Client: The target is a GNAT family acetyltransferase from Coprococcus: MITSDDILSLNFYNYGNPFTGSYQGMRYRIIKQKEAKDEEGNILKEEGLLAVIWPEPFAYEKTQDALKTTQLFPFSEEGKAQVIEWLNASWEKGIYKNETI

The starting antibody Fv, numbered sequentially along each chain, is: VH: EVQLVQSGAEVKKPGASVKVSCKASGYLNIKDARHWVRQAPGQGLEWIGGIRPVLGRIKYRQKFQGRVTMTADTSTSTVYMELSSLRSEDTAVYYCAREAAKYDRNYSIYGLDVWGQGTLVTVSS VL: DVQVTQSPSSLSASVGDRVTITCRSSQSVLLSTGTNALSWYLHKPGKAPQLLIYEASNRLSGVPDRFSGSGSGTDFTLTISSLQPEDFATYYCMQHYKVPYTFGQGTKVEIK

Consultant: All structures and binding effects here are predicted, and none is measured.

Client: What does VH G50M do?

Consultant: VH Gly50, in CDR-H2, just grazes target Ile101. Predicted binding is greatly reduced. No reliable pose emerges, possibly because a side chain here crowds the target's C-terminus.

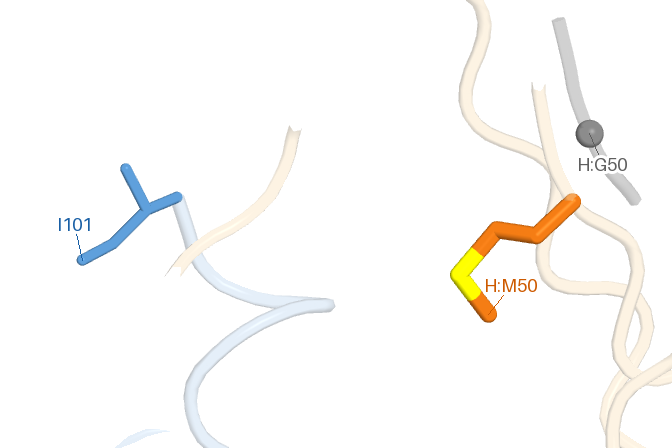
VH G50M beside target Ile101, with the old side chain gray, the new one orange and target residues blue. The close-ups each come from a single predicted structure, whose polar contacts are dashed; only those that persist from model to model count as bonds in the text.

Client: And VL A37R?

Consultant: VL Ala37, in CDR-L1, has no lasting target contact. Predicted binding is improved, making this mutant the template for further edits. Arginine hydrogen-bonds to the backbone of target Lys93, probably reaching across a gap that alanine cannot span.

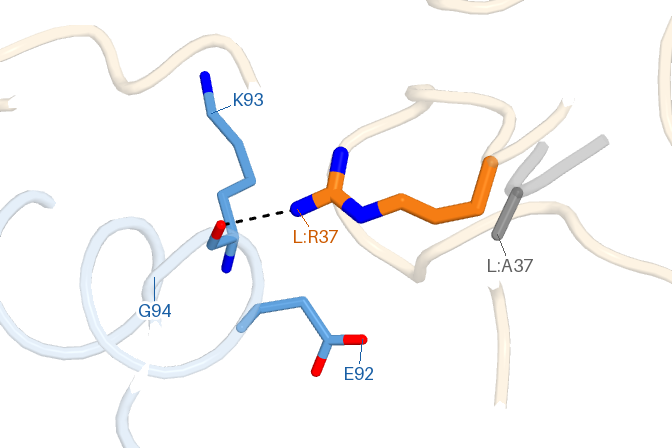
VL A37R with target Glu92, Lys93 and Gly94.

Client: What about VH K31R with VH S108N?

Consultant: VH Lys31 rests against target Leu67 and Ile95 and hydrogen-bonds to Thr69; VH Ser108 has no stable contact. The pair is predicted to be tolerated, but is not kept. Arginine only brushes the target, and asparagine finds no partner. New packing elsewhere against target Lys93 may compensate.

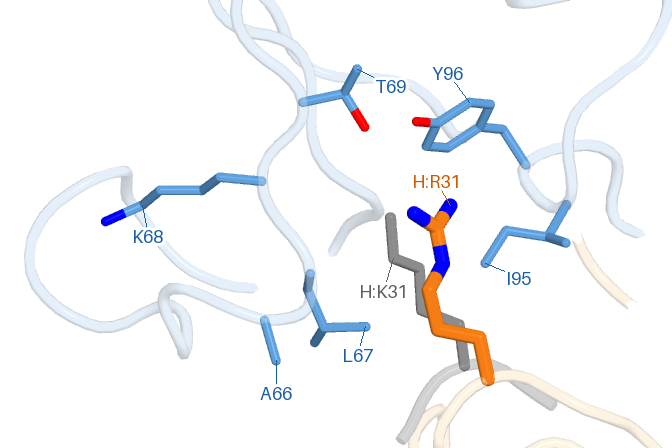
VH K31R with target Leu67, Thr69 and Ile95.

Client: How does VH Y107P fare?

Consultant: VH Tyr107, in CDR-H3, lies against target Ser90, Lys93, Gly94 and Tyr96, hydrogen-bonding to that tyrosine. The edit is predicted to be advantageous and joins the template. Proline contacts target Ala89 and Lys93, its backbone bonds to Lys93, and the VH Asp104 backbone gains a bond to target Trp86. The rigid ring may shape the loop to fit this helix.

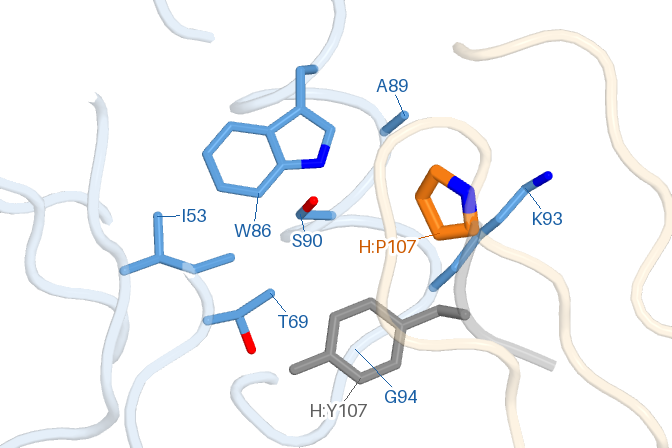
VH Y107P with target Trp86, Ala89 and Lys93.

Client: What happens with VH D104S plus VH P107K?

Consultant: The old residues make those backbone bonds to target Trp86 and Lys93. Predicted binding is reduced. Neither replacement holds a steady contact, which suggests an altered loop shape, though the blame cannot be divided.

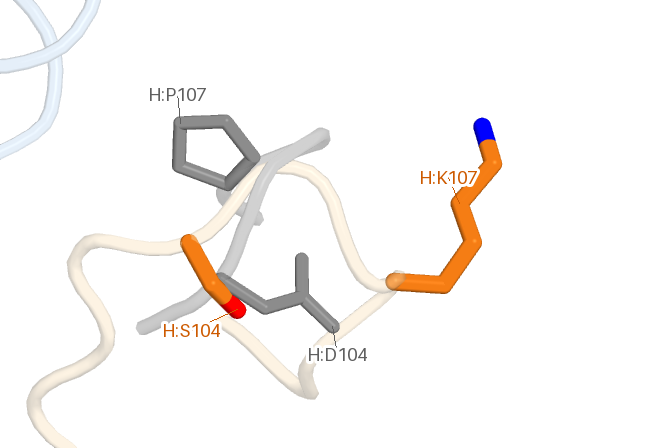
VH P107K and VH D104S, with the old binder laid onto the new pose.

Client: And VH D104L alone?

Consultant: VH Asp104 bonds to target Trp86 through its backbone. The edit is predicted to be damaging. Leucine loses that bond, although VH Tyr103 gains packing. A bulky hydrophobic side chain may displace the backbone.

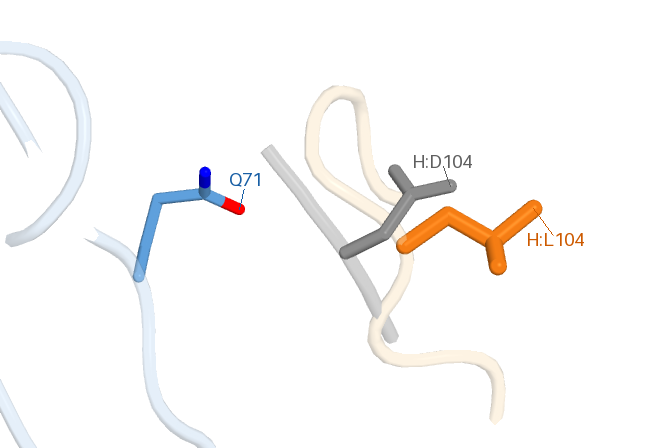
VH D104L near target Gln71.

Client: What of VH D104N with VL L31R?

Consultant: VH Asp104 supplies the bond to target Trp86, while VL Leu31 leans on target Glu92. Predicted binding is sharply reduced. With no trustworthy pose, contacts cannot explain why, and neither edit can be singled out.

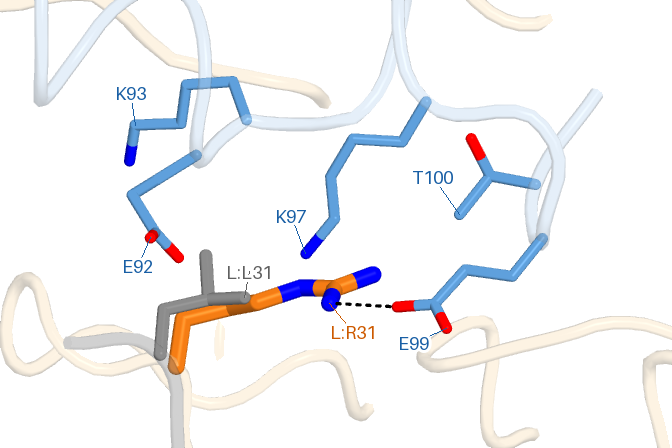
VL L31R with target Glu92, Lys93 and Glu99.

Client: How about VH G50F?

Consultant: VH Gly50 makes only glancing contact with target Ile101. This mutant is predicted to be severely damaging. The pose shifts, phenylalanine meets target Glu99, and VH His35 and VH Trp47 lose target Ile101. As with methionine, the bulk probably fills space that the terminal residue needs.

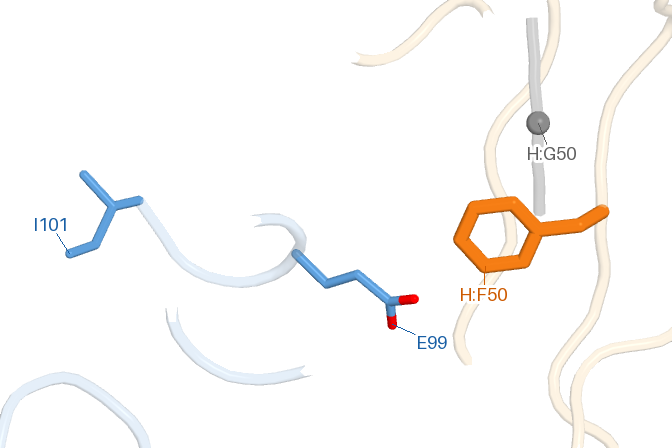
VH G50F with target Glu99 and Ile101.

Client: What does VH V54M do?

Consultant: VH Val54, in CDR-H2, sits against target Leu67. Predicted binding is unchanged, and the template keeps valine. Methionine makes the same contact, so its extra length seems to add little.

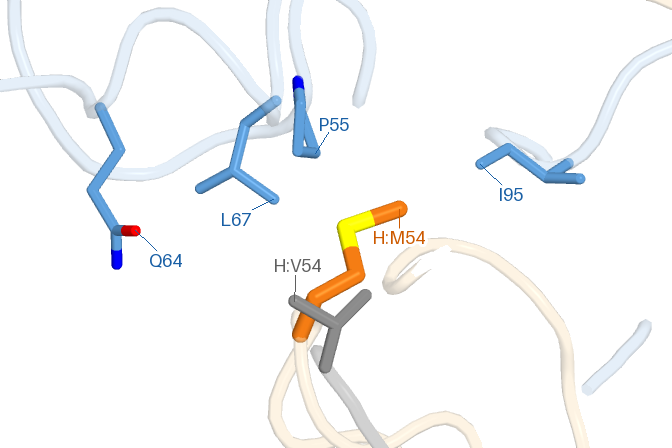
VH V54M with target Pro55, Leu67 and Ile95.

Client: And VH R57Y with VH K59N?

Consultant: Both old CDR-H2 residues press on target Ile101. VH Arg57 also bonds to the target backbone at Ile95, Lys97 and Ile101, and VH Lys59 to target Asn98. Predicted binding is reduced. Tyrosine merely skims the tail, and asparagine keeps only the Ile101 packing. Long, positive hydrogen-bond donors probably suit the tail's backbone oxygens better.

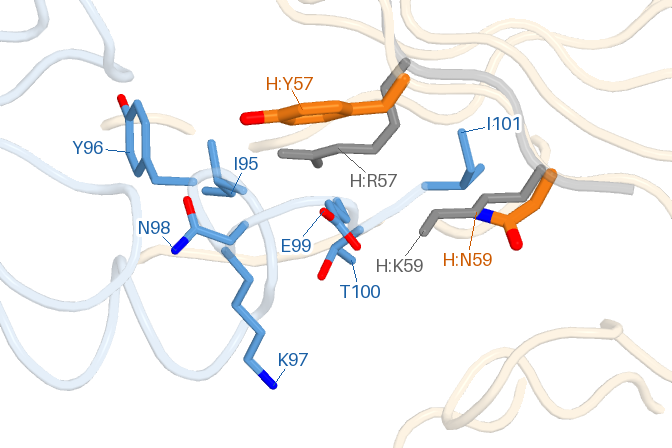
VH R57Y and VH K59N with target residues Ile95 through Ile101.

Client: What about VH D104G with VL S32R?

Consultant: VH Asp104 bonds to target Trp86, and VL Ser32 to target Glu92 through both backbone and side chain. The pair is predicted to be tolerated, and the template stays. Both backbone bonds survive, and arginine lies against Glu92, perhaps offsetting the lost serine hydroxyl.

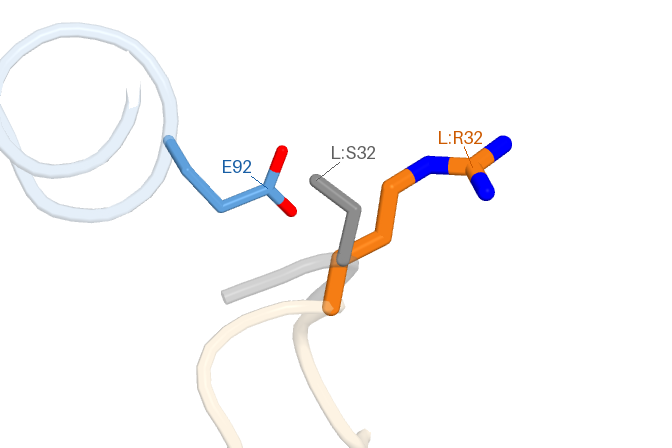
VL S32R beside target Glu92.

Client: How does VH R52M with VL T33W fare?

Consultant: VH Arg52 contacts target Ile95 and Ile101 and bonds to the latter's backbone; VL Thr33 touches target Asn88 and Glu92. Predicted binding is greatly reduced. Methionine keeps the packing without the bond, while tryptophan leaves Glu92 and contacts target Met1, Glu85, Asn88 and Ala89. The lost charge near the C-terminus, the added bulk or both could be responsible.

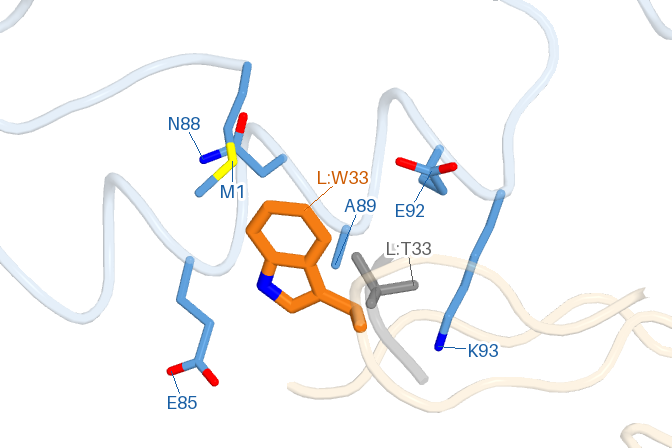
VL T33W with target Met1, Glu85, Asn88 and Ala89.

Client: And VH I109F?

Consultant: VH Ile109, in CDR-H3, rests on target Lys93. The edit is predicted to be damaging. Phenylalanine reaches target Gly94 too, but Lys93 loses its packing with VH Pro107 and its salt bridge to VL Glu55. The ring may disturb how that lysine is seated.

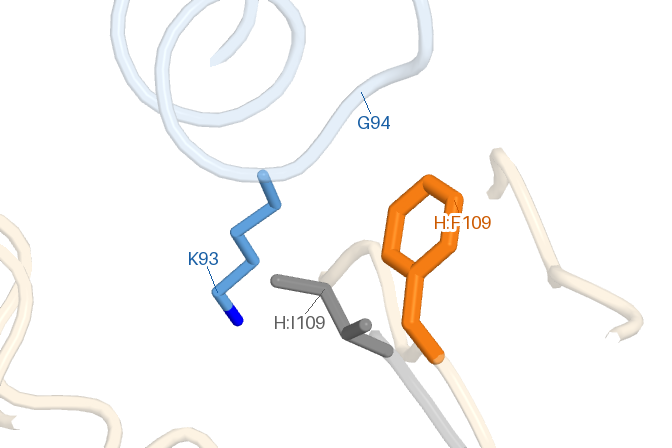
VH I109F with target Lys93 and Gly94.

Client: What happens with VL K98D?

Consultant: VL Lys98, in CDR-L3, lies along target Glu99. Predicted binding is unchanged, and the edit is left out. Aspartate has no persistent contact, suggesting that neither this packing nor the positive charge is essential.

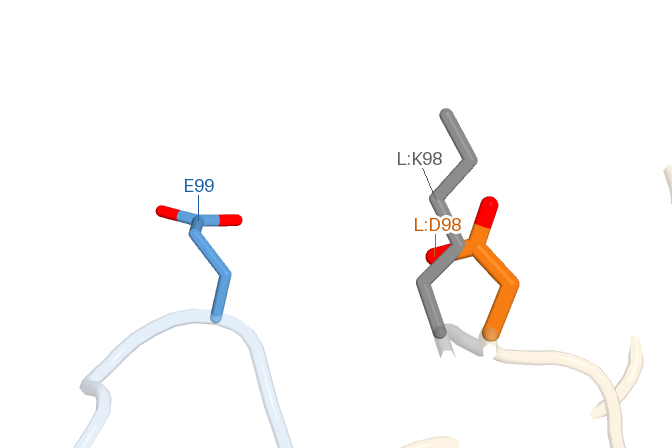
VL K98D near target Glu99.

Client: What about VH V54S with VL V29L?

Consultant: VH Val54 contacts target Leu67; VL Val29, in CDR-L1, has no steady target partner. Predicted binding is improved, and both edits enter the template. Serine hardly reaches Leu67 and the new leucine still lacks a stable contact, but VH Ile30 now meets target Leu67 and VH Arg57 bonds to the backbone of target Thr100. The loops may settle differently, though neither edit can be credited alone.

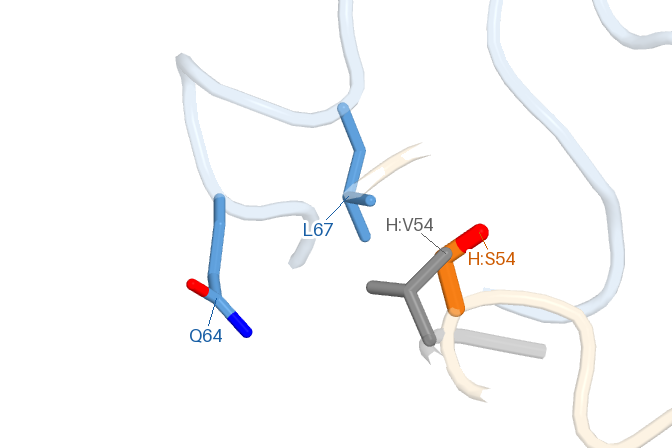
VH V54S with target Gln64 and Leu67.

Client: And VL K98L?

Consultant: VL Lys98 still touches target Glu99. Predicted binding is reduced. Leucine keeps that contact, while VH Tyr103 loses target Ile95. Since aspartate is tolerated on the previous template, lost charge is an unlikely cause, and the local contacts offer no explanation.

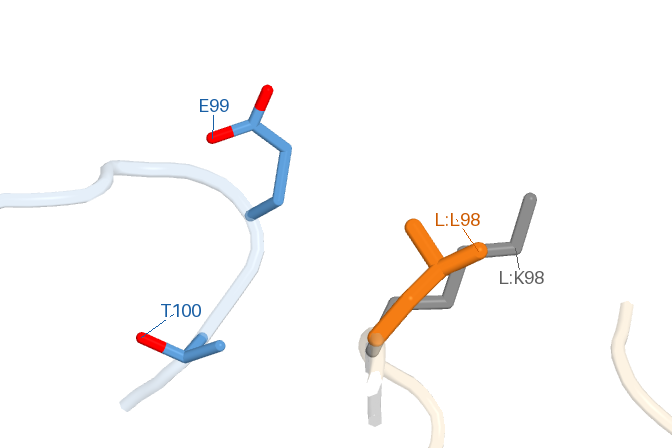
VL K98L with target Glu99 and Thr100.

Client: What does VH D104G do by itself?

Consultant: VH Asp104 retains its backbone bond to target Trp86. The edit is predicted to be tolerated, but is not adopted. Glycine preserves the bond that leucine loses, so backbone placement seems more important than the acidic side chain.

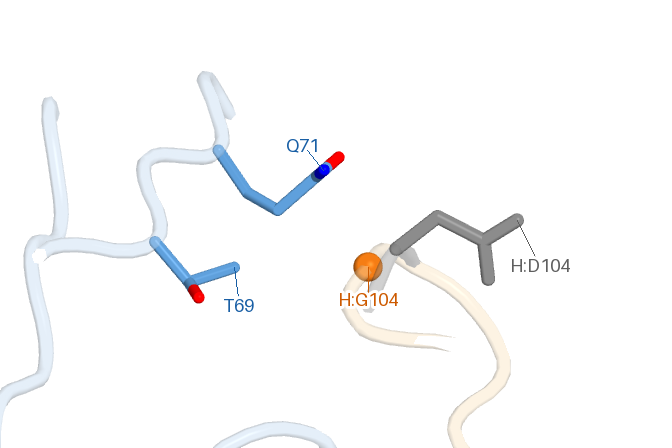
VH D104G near target Thr69 and Gln71.

Client: Which design ranks highest overall?

Consultant: The template carrying VH V54S, VH Y107P, VL V29L and VL A37R. Its predicted binding is greatly improved over the start, with moderate confidence in the modelled interface. Its sequence is: VH: EVQLVQSGAEVKKPGASVKVSCKASGYLNIKDARHWVRQAPGQGLEWIGGIRPSLGRIKYRQKFQGRVTMTADTSTSTVYMELSSLRSEDTAVYYCAREAAKYDRNPSIYGLDVWGQGTLVTVSS VL: DVQVTQSPSSLSASVGDRVTITCRSSQSLLLSTGTNRLSWYLHKPGKAPQLLIYEASNRLSGVPDRFSGSGSGTDFTLTISSLQPEDFATYYCMQHYKVPYTFGQGTKVEIK

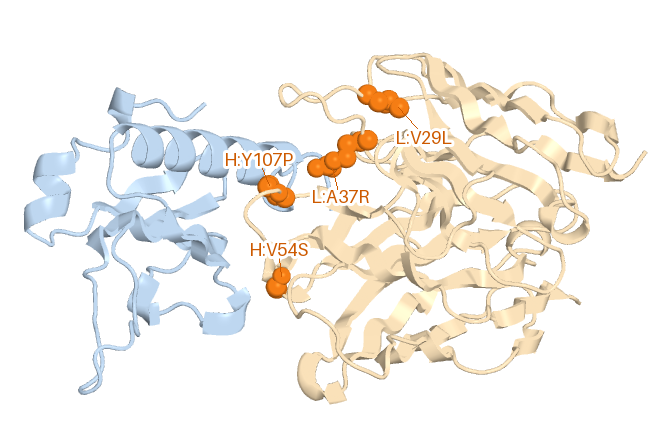
The whole final complex, with the target pale blue, the binder pale orange and side chains that differ from the start as orange spheres.

Client: What does this target want from a binder?

Consultant: The predictions favor a grip on two neighboring regions. At the target's C-terminal tail, Ile101 is enclosed by aromatic and nonpolar side chains: VH His35, VH Trp47, VL Val99 and VL Tyr101, with VH Gly50 apparently leaving room. Long, positive donors at VH Arg52, VH Arg57 and VH Lys59 hold the tail's backbone, although the mutants replacing them all carry paired edits.

Along the target helix containing Trp86, Glu92 and Lys93, the predictions favor a far-reaching arginine at VL 37, a rigid proline at VH 107, and aspartate or glycine at VH 104 to preserve the backbone bond. VH 54, beside target Leu67, is more permissive, accepting valine, methionine or, alongside VL Leu29, serine.

They argue most clearly against bulk at VH 50, and also against phenylalanine at VH 109, leucine at VH 104 or VL 98, and combinations that strip the basic residues from CDR-H2.